The target was an Activator of Hsp90 ATPase homologue 1/2-like C-terminal domain-containing protein from Paraglaciecola. Its site combined hydrophobic side chains on helices with loops bearing aromatic and acidic residues.

Target sequence: MRHFTHIKKFICILSLGVSFSFYCQASVKQLNEHGFTLENTVLIDAPAKQVWAALVSDIDLWWPKDHTWWGNNGTLSLRPVAGGCFCETAGENSAEHMRISFVEVNHVLRMTGGLGPLQGMGIYGALTWQLTAQNNRTKLVLTYQAHGVIEDNFTELAPIVDRVQNSQLMALAEYIKPSNPN

The starting design, a 72-residue minibinder: SEEEEEEELKRLLKELREKIKEAEELIKKGVKDEQLRQALIIAKFYMKYGVNGPVSDAKYVVNMLSRALERQ

Computed backbone of the complex, before any changes:
Amino acid sequence: MRHFTHIKKFICILSLGVSFSFYCQASVKQLNEHGFTLENTVLIDAPAKQVWAALVSDIDLWWPKDHTWWGNNGTLSLRPVAGGCFCETAGENSAEHMRISFVEVNHVLRMTGGLGPLQGMGIYGALTWQLTAQNNRTKLVLTYQAHGVIEDNFTELAPIVDRVQNSQLMALAEYIKPSNPN
Amino acid sequence: SEEEEEEELKRLLKELREKIKEAEELIKKGVKDEQLRQALIIAKFYMKYGVNGPVSDAKYVVNMLSRALERQ
Repeated sequence: MRHFTHIKKFICILSLGVSFSFYCQASVKQLNEHGFTLENTVLIDAPAKQVWAALVSDIDLWWPKDHTWWGNNGTLSLRPVAGGCFCETAGENSAEHMRISFVEVNHVLRMTGGLGPLQGMGIYGALTWQLTAQNNRTKLVLTYQAHGVIEDNFTELAPIVDRVQNSQLMALAEYIKPSNPN
Repeated sequence: SEEEEEEELKRLLKELREKIKEAEELIKKGVKDEQLRQALIIAKFYMKYGVNGPVSDAKYVVNMLSRALERQ
């Protein structure tokens, strides 16, 4: 480990002189033949109540339409109550993205399901949004613990889902950014 | 009908293979769109593991990759 890290650092330093150690925080926390666990974290400059409202009331405005059934032709909604739906509708058509399994207002939103094409592959899990107040800011941790059965393993899939979920988390954070700097 | 669904799936999978090649060519030419890269990898994963599912899953994947390609 130490020698491998120094080799990578040495290559970078030759071009720029001093560099601090670059550590890619691993968002894939667990990966085996049964499934994977992802964790993505952001610190948002807003109180938890505001972050919660954006998360549950405004999802159609911030959730990227790249990974939806109907894209811009669909409408996303989220009913933040146990048994509620994170759903997409387009005319007479509908899809459940996730089902809400637990709500502690301003603190925890847990939903269950498979995202997009993962549903048809039998890949299913718990997606948890956890908000922790830190002074005038909110630490938001997004955790997805997913399981399924495929002939290979999740080595290719887990990093992809991680990047997609990071993009979704960043989209929420960007949506919340103050619009009135002065 | 079952025959109609099988024919639709074959058509969708042919379309998907063509779009995968298109996305691969764009990336080879230096396109650096993160959403295109994500869509391509998901599409290739679907082709490997997901094609035995219902035709609606193939539609999802084709539409996802098509939207990413249209952004180019």

On the binder's second helix, I41 and I42 rested on target I160, F45 on target M121 and L157, and Y49 on target I150. From its third helix, Y60 and R67 reached the target loop around T68. Nothing here was measured experimentally; all structures and binding effects were computational predictions. Each candidate was built on and compared with the parent sequence, meaning the best design up to that point.

Carrying D57→H, the binder was predicted to bind much like the parent sequence. The aspartate had only grazed target W69 and G120, whereas histidine packed against both, reached Q119 and hydrogen-bonded to the G120 backbone. These added contacts brought no evident benefit, and the substitution was not kept.

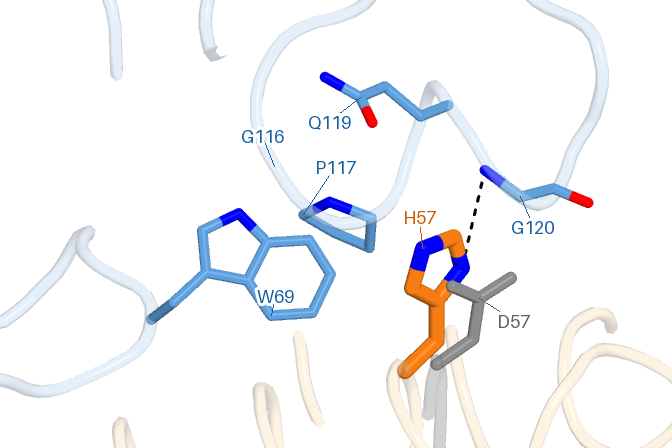
D57→H beside target W69, Q119 and G120, with the old side chain gray, the new one orange and target residues blue. Throughout, dashed lines are the polar contacts of just the one model drawn; a bond that most other predictions lack is treated as absent in the text.

With K48→Y + D57→N in place, predicted binding stayed level. The binder adopted a different pose, in which N57 met target E156, while Y48 found no lasting partner to replace the lysine's salt bridge to target D152. The parent sequence was retained.

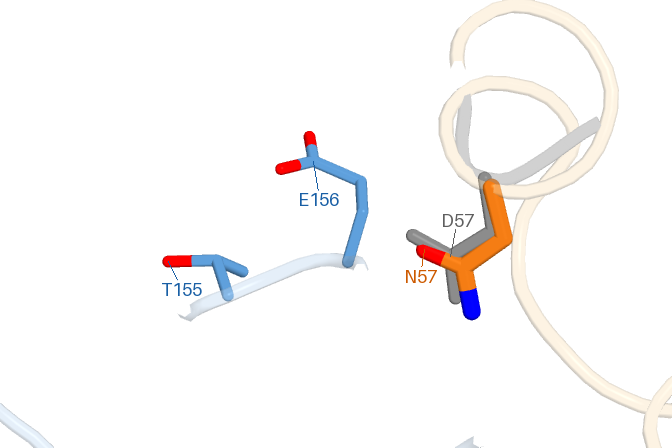
D57→N near target T155 and E156, with the old binder overlaid on the new pose.

When M64→H was introduced, the modelled complex was weaker. Methionine had made only marginal contact with target D66 and H67, and the candidate could not be placed reliably, so the contacts did not explain the loss.

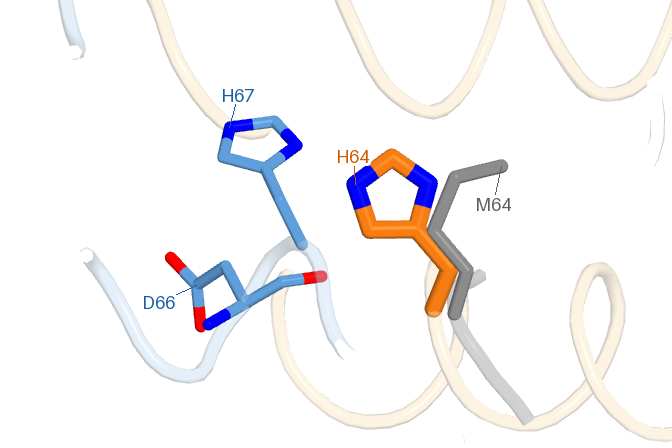
M64→H beside target D66 and H67.

Q35→R + R67→F seemed inconsequential for predicted binding and was not carried forward. Binder R35 turned the glutamine's contact with target D66 into a salt bridge and touched target P64. Binder F67 lay against target K65 and D66 but lacked the arginine's hydrogen bonds to that loop's backbone. Gains and losses may have cancelled.

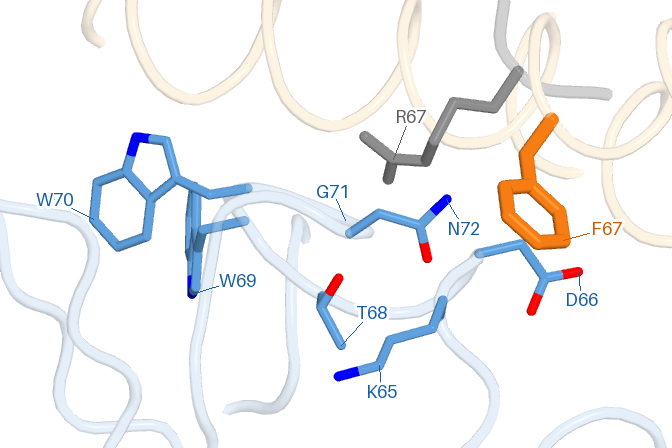
R67→F along the target loop from K65 to N72.

When the binder took on D57→E, its expected engagement with the target was preserved. The longer acid settled against target W69, which aspartate had only brushed. The pose shifted, adding contacts with target D152, E156 and I160 while shedding others with D66, H67 and R163. The parent sequence stayed unchanged.

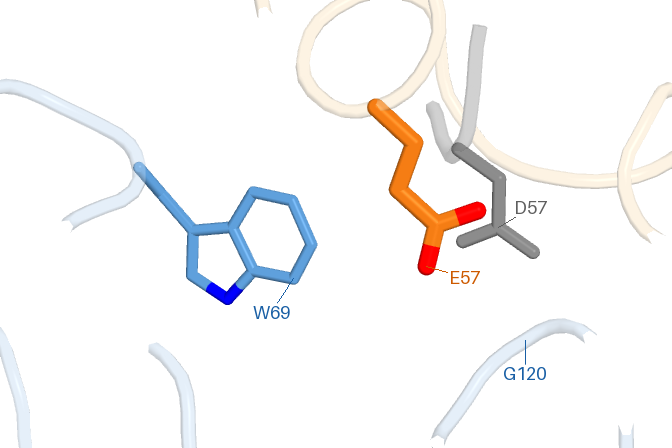
D57→E beside target W69 and G120.

The computed result for F45→I was essentially unaltered binding. Phenylalanine had contacted target M121 and L157; isoleucine kept L157 and exchanged M121 for E156. A hydrophobic side chain without a ring apparently sufficed, though F45 remained in the parent sequence.

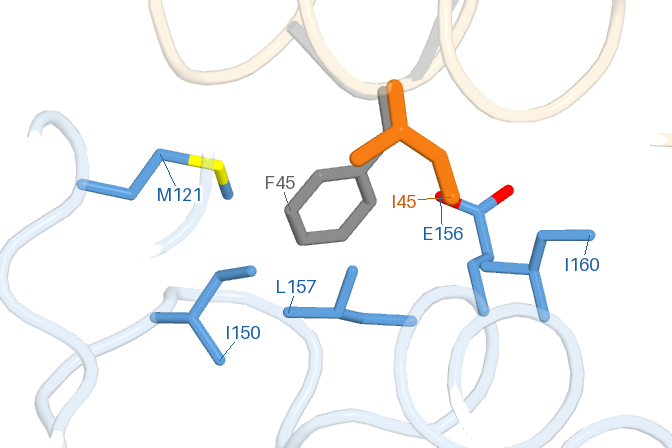
F45→I among target M121, E156, L157 and I160.

Carrying I42→L + M64→T, the binder was predicted to bind worse than the parent sequence. Binder I42 had rested on target I160, while M64 had been peripheral. No dependable pose emerged, and neither substitution could be blamed separately.

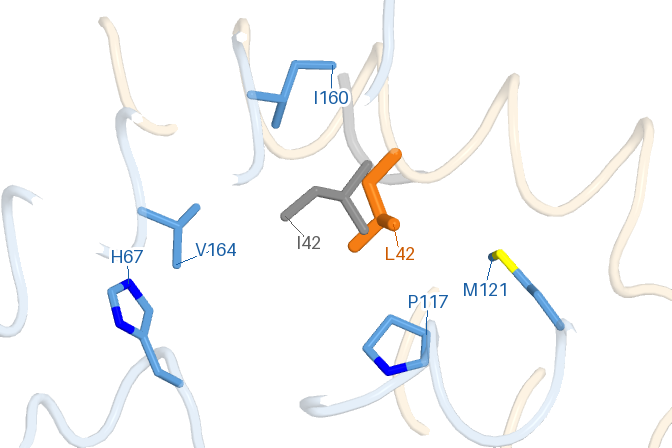
I42→L near target P117, M121 and I160.

With I42→A + F45→D in place, predicted binding fell, and the binder's placement became uncertain. The original side chains had covered target I160, M121 and L157. Shrinking one and charging the other plausibly left this hydrophobic patch without a suitable partner.

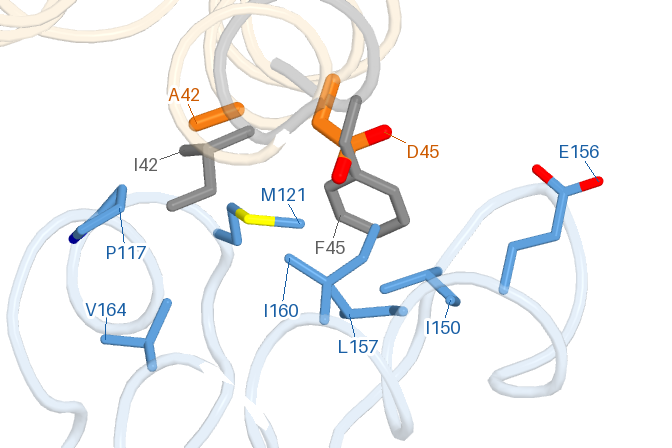
I42→A + F45→D facing target M121, L157 and I160.

When V61→W + R67→N was introduced, the complex was computed to be weaker. Binder V61 had touched target P117, and binder R67 had hydrogen-bonded to the backbone of target D66 and T68. Tryptophan's bulk may have crowded the interface, but there was no trustworthy pose to confirm this or to separate the two effects.

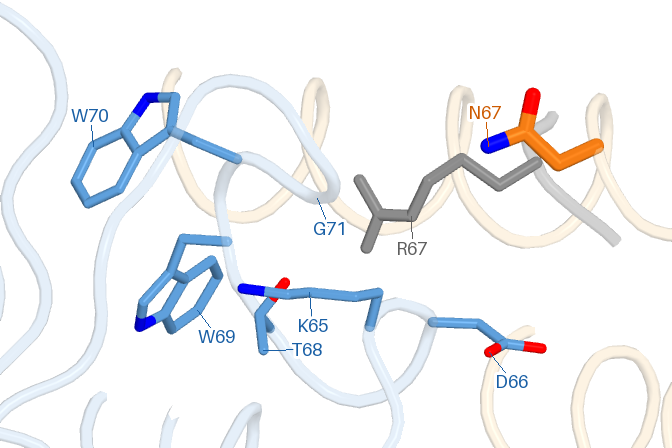
R67→N beside target D66, T68 and G71.

Placed in the parent sequence, Q35→Y appeared favorable to predicted binding. Glutamine had contacted only target D66, whereas tyrosine spanned P64, D66 and S167, suggesting that its broad ring fitted this edge of the site better. Binder Q38 also replaced binder R37 in packing against target R163. This candidate became the parent sequence.

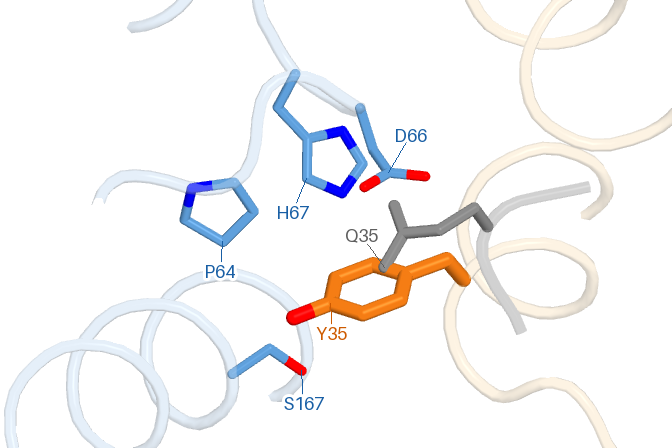
Q35→Y among target P64, D66, H67 and S167.

Once the binder took on Q38→D + D57→E, its expected engagement was enhanced. Binder Q38 had hydrogen-bonded to target H67, S167 and the R163 backbone; D38 instead formed a salt bridge with R163 and touched I160. Binder E57 packed against target W69, which aspartate had skimmed. As the pose shifted, binder K48 gained a salt bridge to target E151, and binder Y35 left target P64 and D66. Since D57→E alone had been neutral earlier, the new charge pair at R163 was a plausible cause, although the substitutions may have acted together. Both were carried forward.

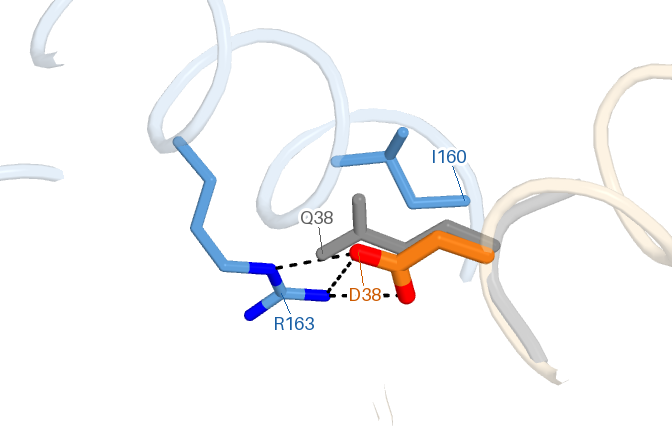
Q38→D near target I160 and R163, with the old binder overlaid on the new pose.

For E34→Q, the computation gave tighter binding. Glutamine still lay against target R163 but gave up the glutamate's salt bridge to it. Binder R37 was also no longer close to that arginine, so reduced repulsion between positive charges may have outweighed the lost bridge. Q34 joined the parent sequence.

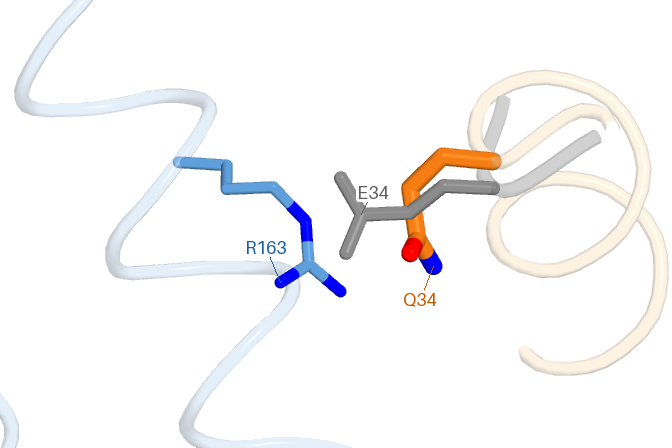
E34→Q beside target R163.

Carrying Y49→H + E57→K, the binder was predicted to bind far worse than the parent sequence. Tyrosine had packed against target M121 and I150 and hydrogen-bonded to the E151 backbone; histidine held no stable contact. Binder K57 met target P117 instead of W69, the pose moved, and binder K48 lost its bridge to target E151. Losing hold of that loop probably contributed, though the charge reversal could also have mattered.

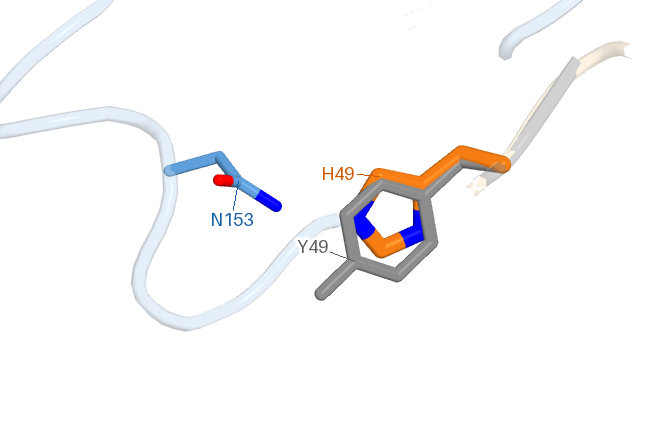
Y49→H near target N153, with the old binder overlaid on the new pose.

With Y49→L + Y60→S in place, predicted binding fell sharply, and no reliable pose was found. Leucine could not supply the hydrogen bond from binder Y49 to target E151. Serine was presumably too small to replace binder Y60 against target H67, T68, W69 and P117. Their individual costs remained unresolved.

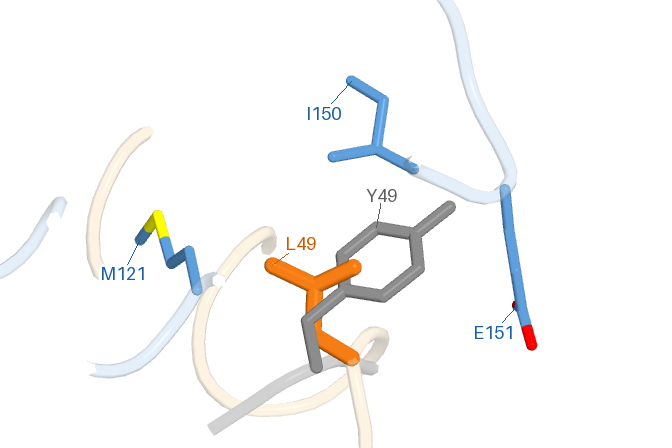
Y49→L beside target M121, I150 and E151.

When M47→L was introduced, the modelled complex was about as tight as before. Neither side chain made sustained contact with the target. A salt bridge appeared between binder R67 and target D66 without clear benefit, and the substitution was set aside.

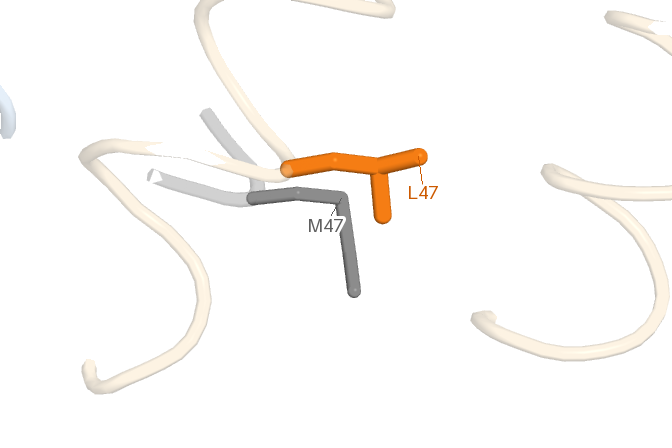
M47→L, with no target residue near enough to be drawn.

F45→H + Y49→N seemed unfavorable to predicted binding. Binder N49 retained the tyrosine's contacts with target M121, I150 and the E151 backbone. Binder H45 kept target M121 but lost L157, and the bridge from binder K48 to target E151 broke. Poorer hydrophobic coverage would fit the earlier tolerance of F45→I, which had kept L157, but neither substitution was tested alone.

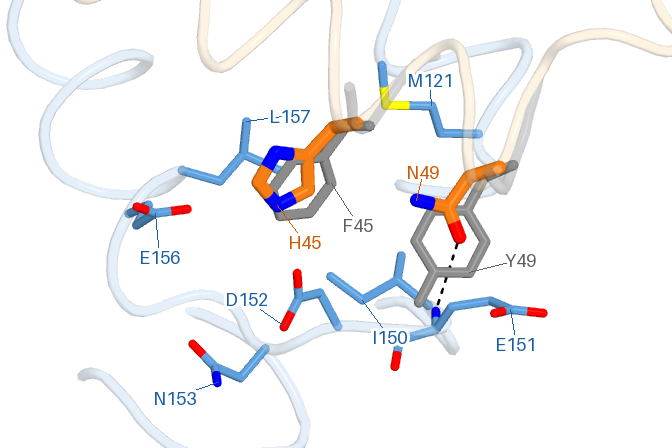
F45→H + Y49→N among target M121, I150, E151 and L157.

When the binder took on Y35→E + S56→P, its predicted engagement improved. Binder Y35 had already lost its steady target contacts, and glutamate made none. Proline packed against target W70, which serine had scarcely reached, and binder R67 gained a salt bridge to target D66. Proline's nonpolar ring suits an indole surface and may explain the gain, although a contribution from E35 could not be excluded. Both substitutions were kept.

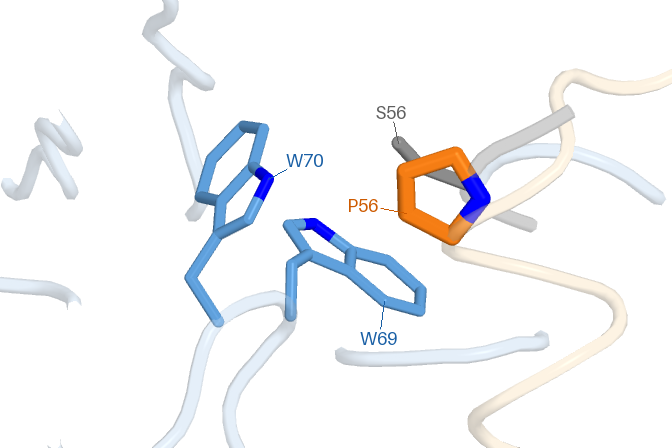
S56→P beside target W69 and W70.

That candidate was the best overall, with a confidently modelled interface and far better predicted binding than the start, from which it differed by E34→Q + Q35→E + Q38→D + S56→P + D57→E.

Final sequence: SEEEEEEELKRLLKELREKIKEAEELIKKGVKDQELRDALIIAKFYMKYGVNGPVPEAKYVVNMLSRALERQ

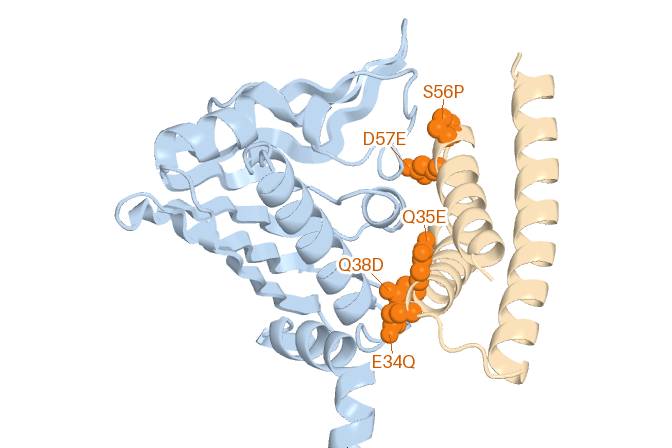
The whole final complex, with the target pale blue, the binder pale orange and side chains that differ from the start as orange spheres.

The predictions favored a hydrophobic center on the binder's second helix, with I41 and I42 against target I160 and a sizeable nonpolar residue at binder position 45 against target L157. On one flank, binder Y49 offered both packing and hydrogen bonds to the target loop from I150 to D152, while binder K48 paired with that loop's acids, although lysine had been dispensable in a different pose. On the other, target R163 was best served by an acid at binder position 38 and a neutral amide at 34. Tyrosine at binder position 35 helped in the early pose but was replaceable after the shift.

On the third helix, the favored arrangement set binder P56 against target W70, binder E57 and the aromatic Y60 against target W69, and binder R67 opposite target D66. Binder position 57 accepted several polar side chains, and leucine at 47 made little difference. The predictions argued against histidine at binder position 64. On the less direct evidence of paired substitutions, they also discouraged altering binder I42, making 45 polar, giving up either tyrosine at 49 or 60, putting lysine at 57, or adding bulk at 61.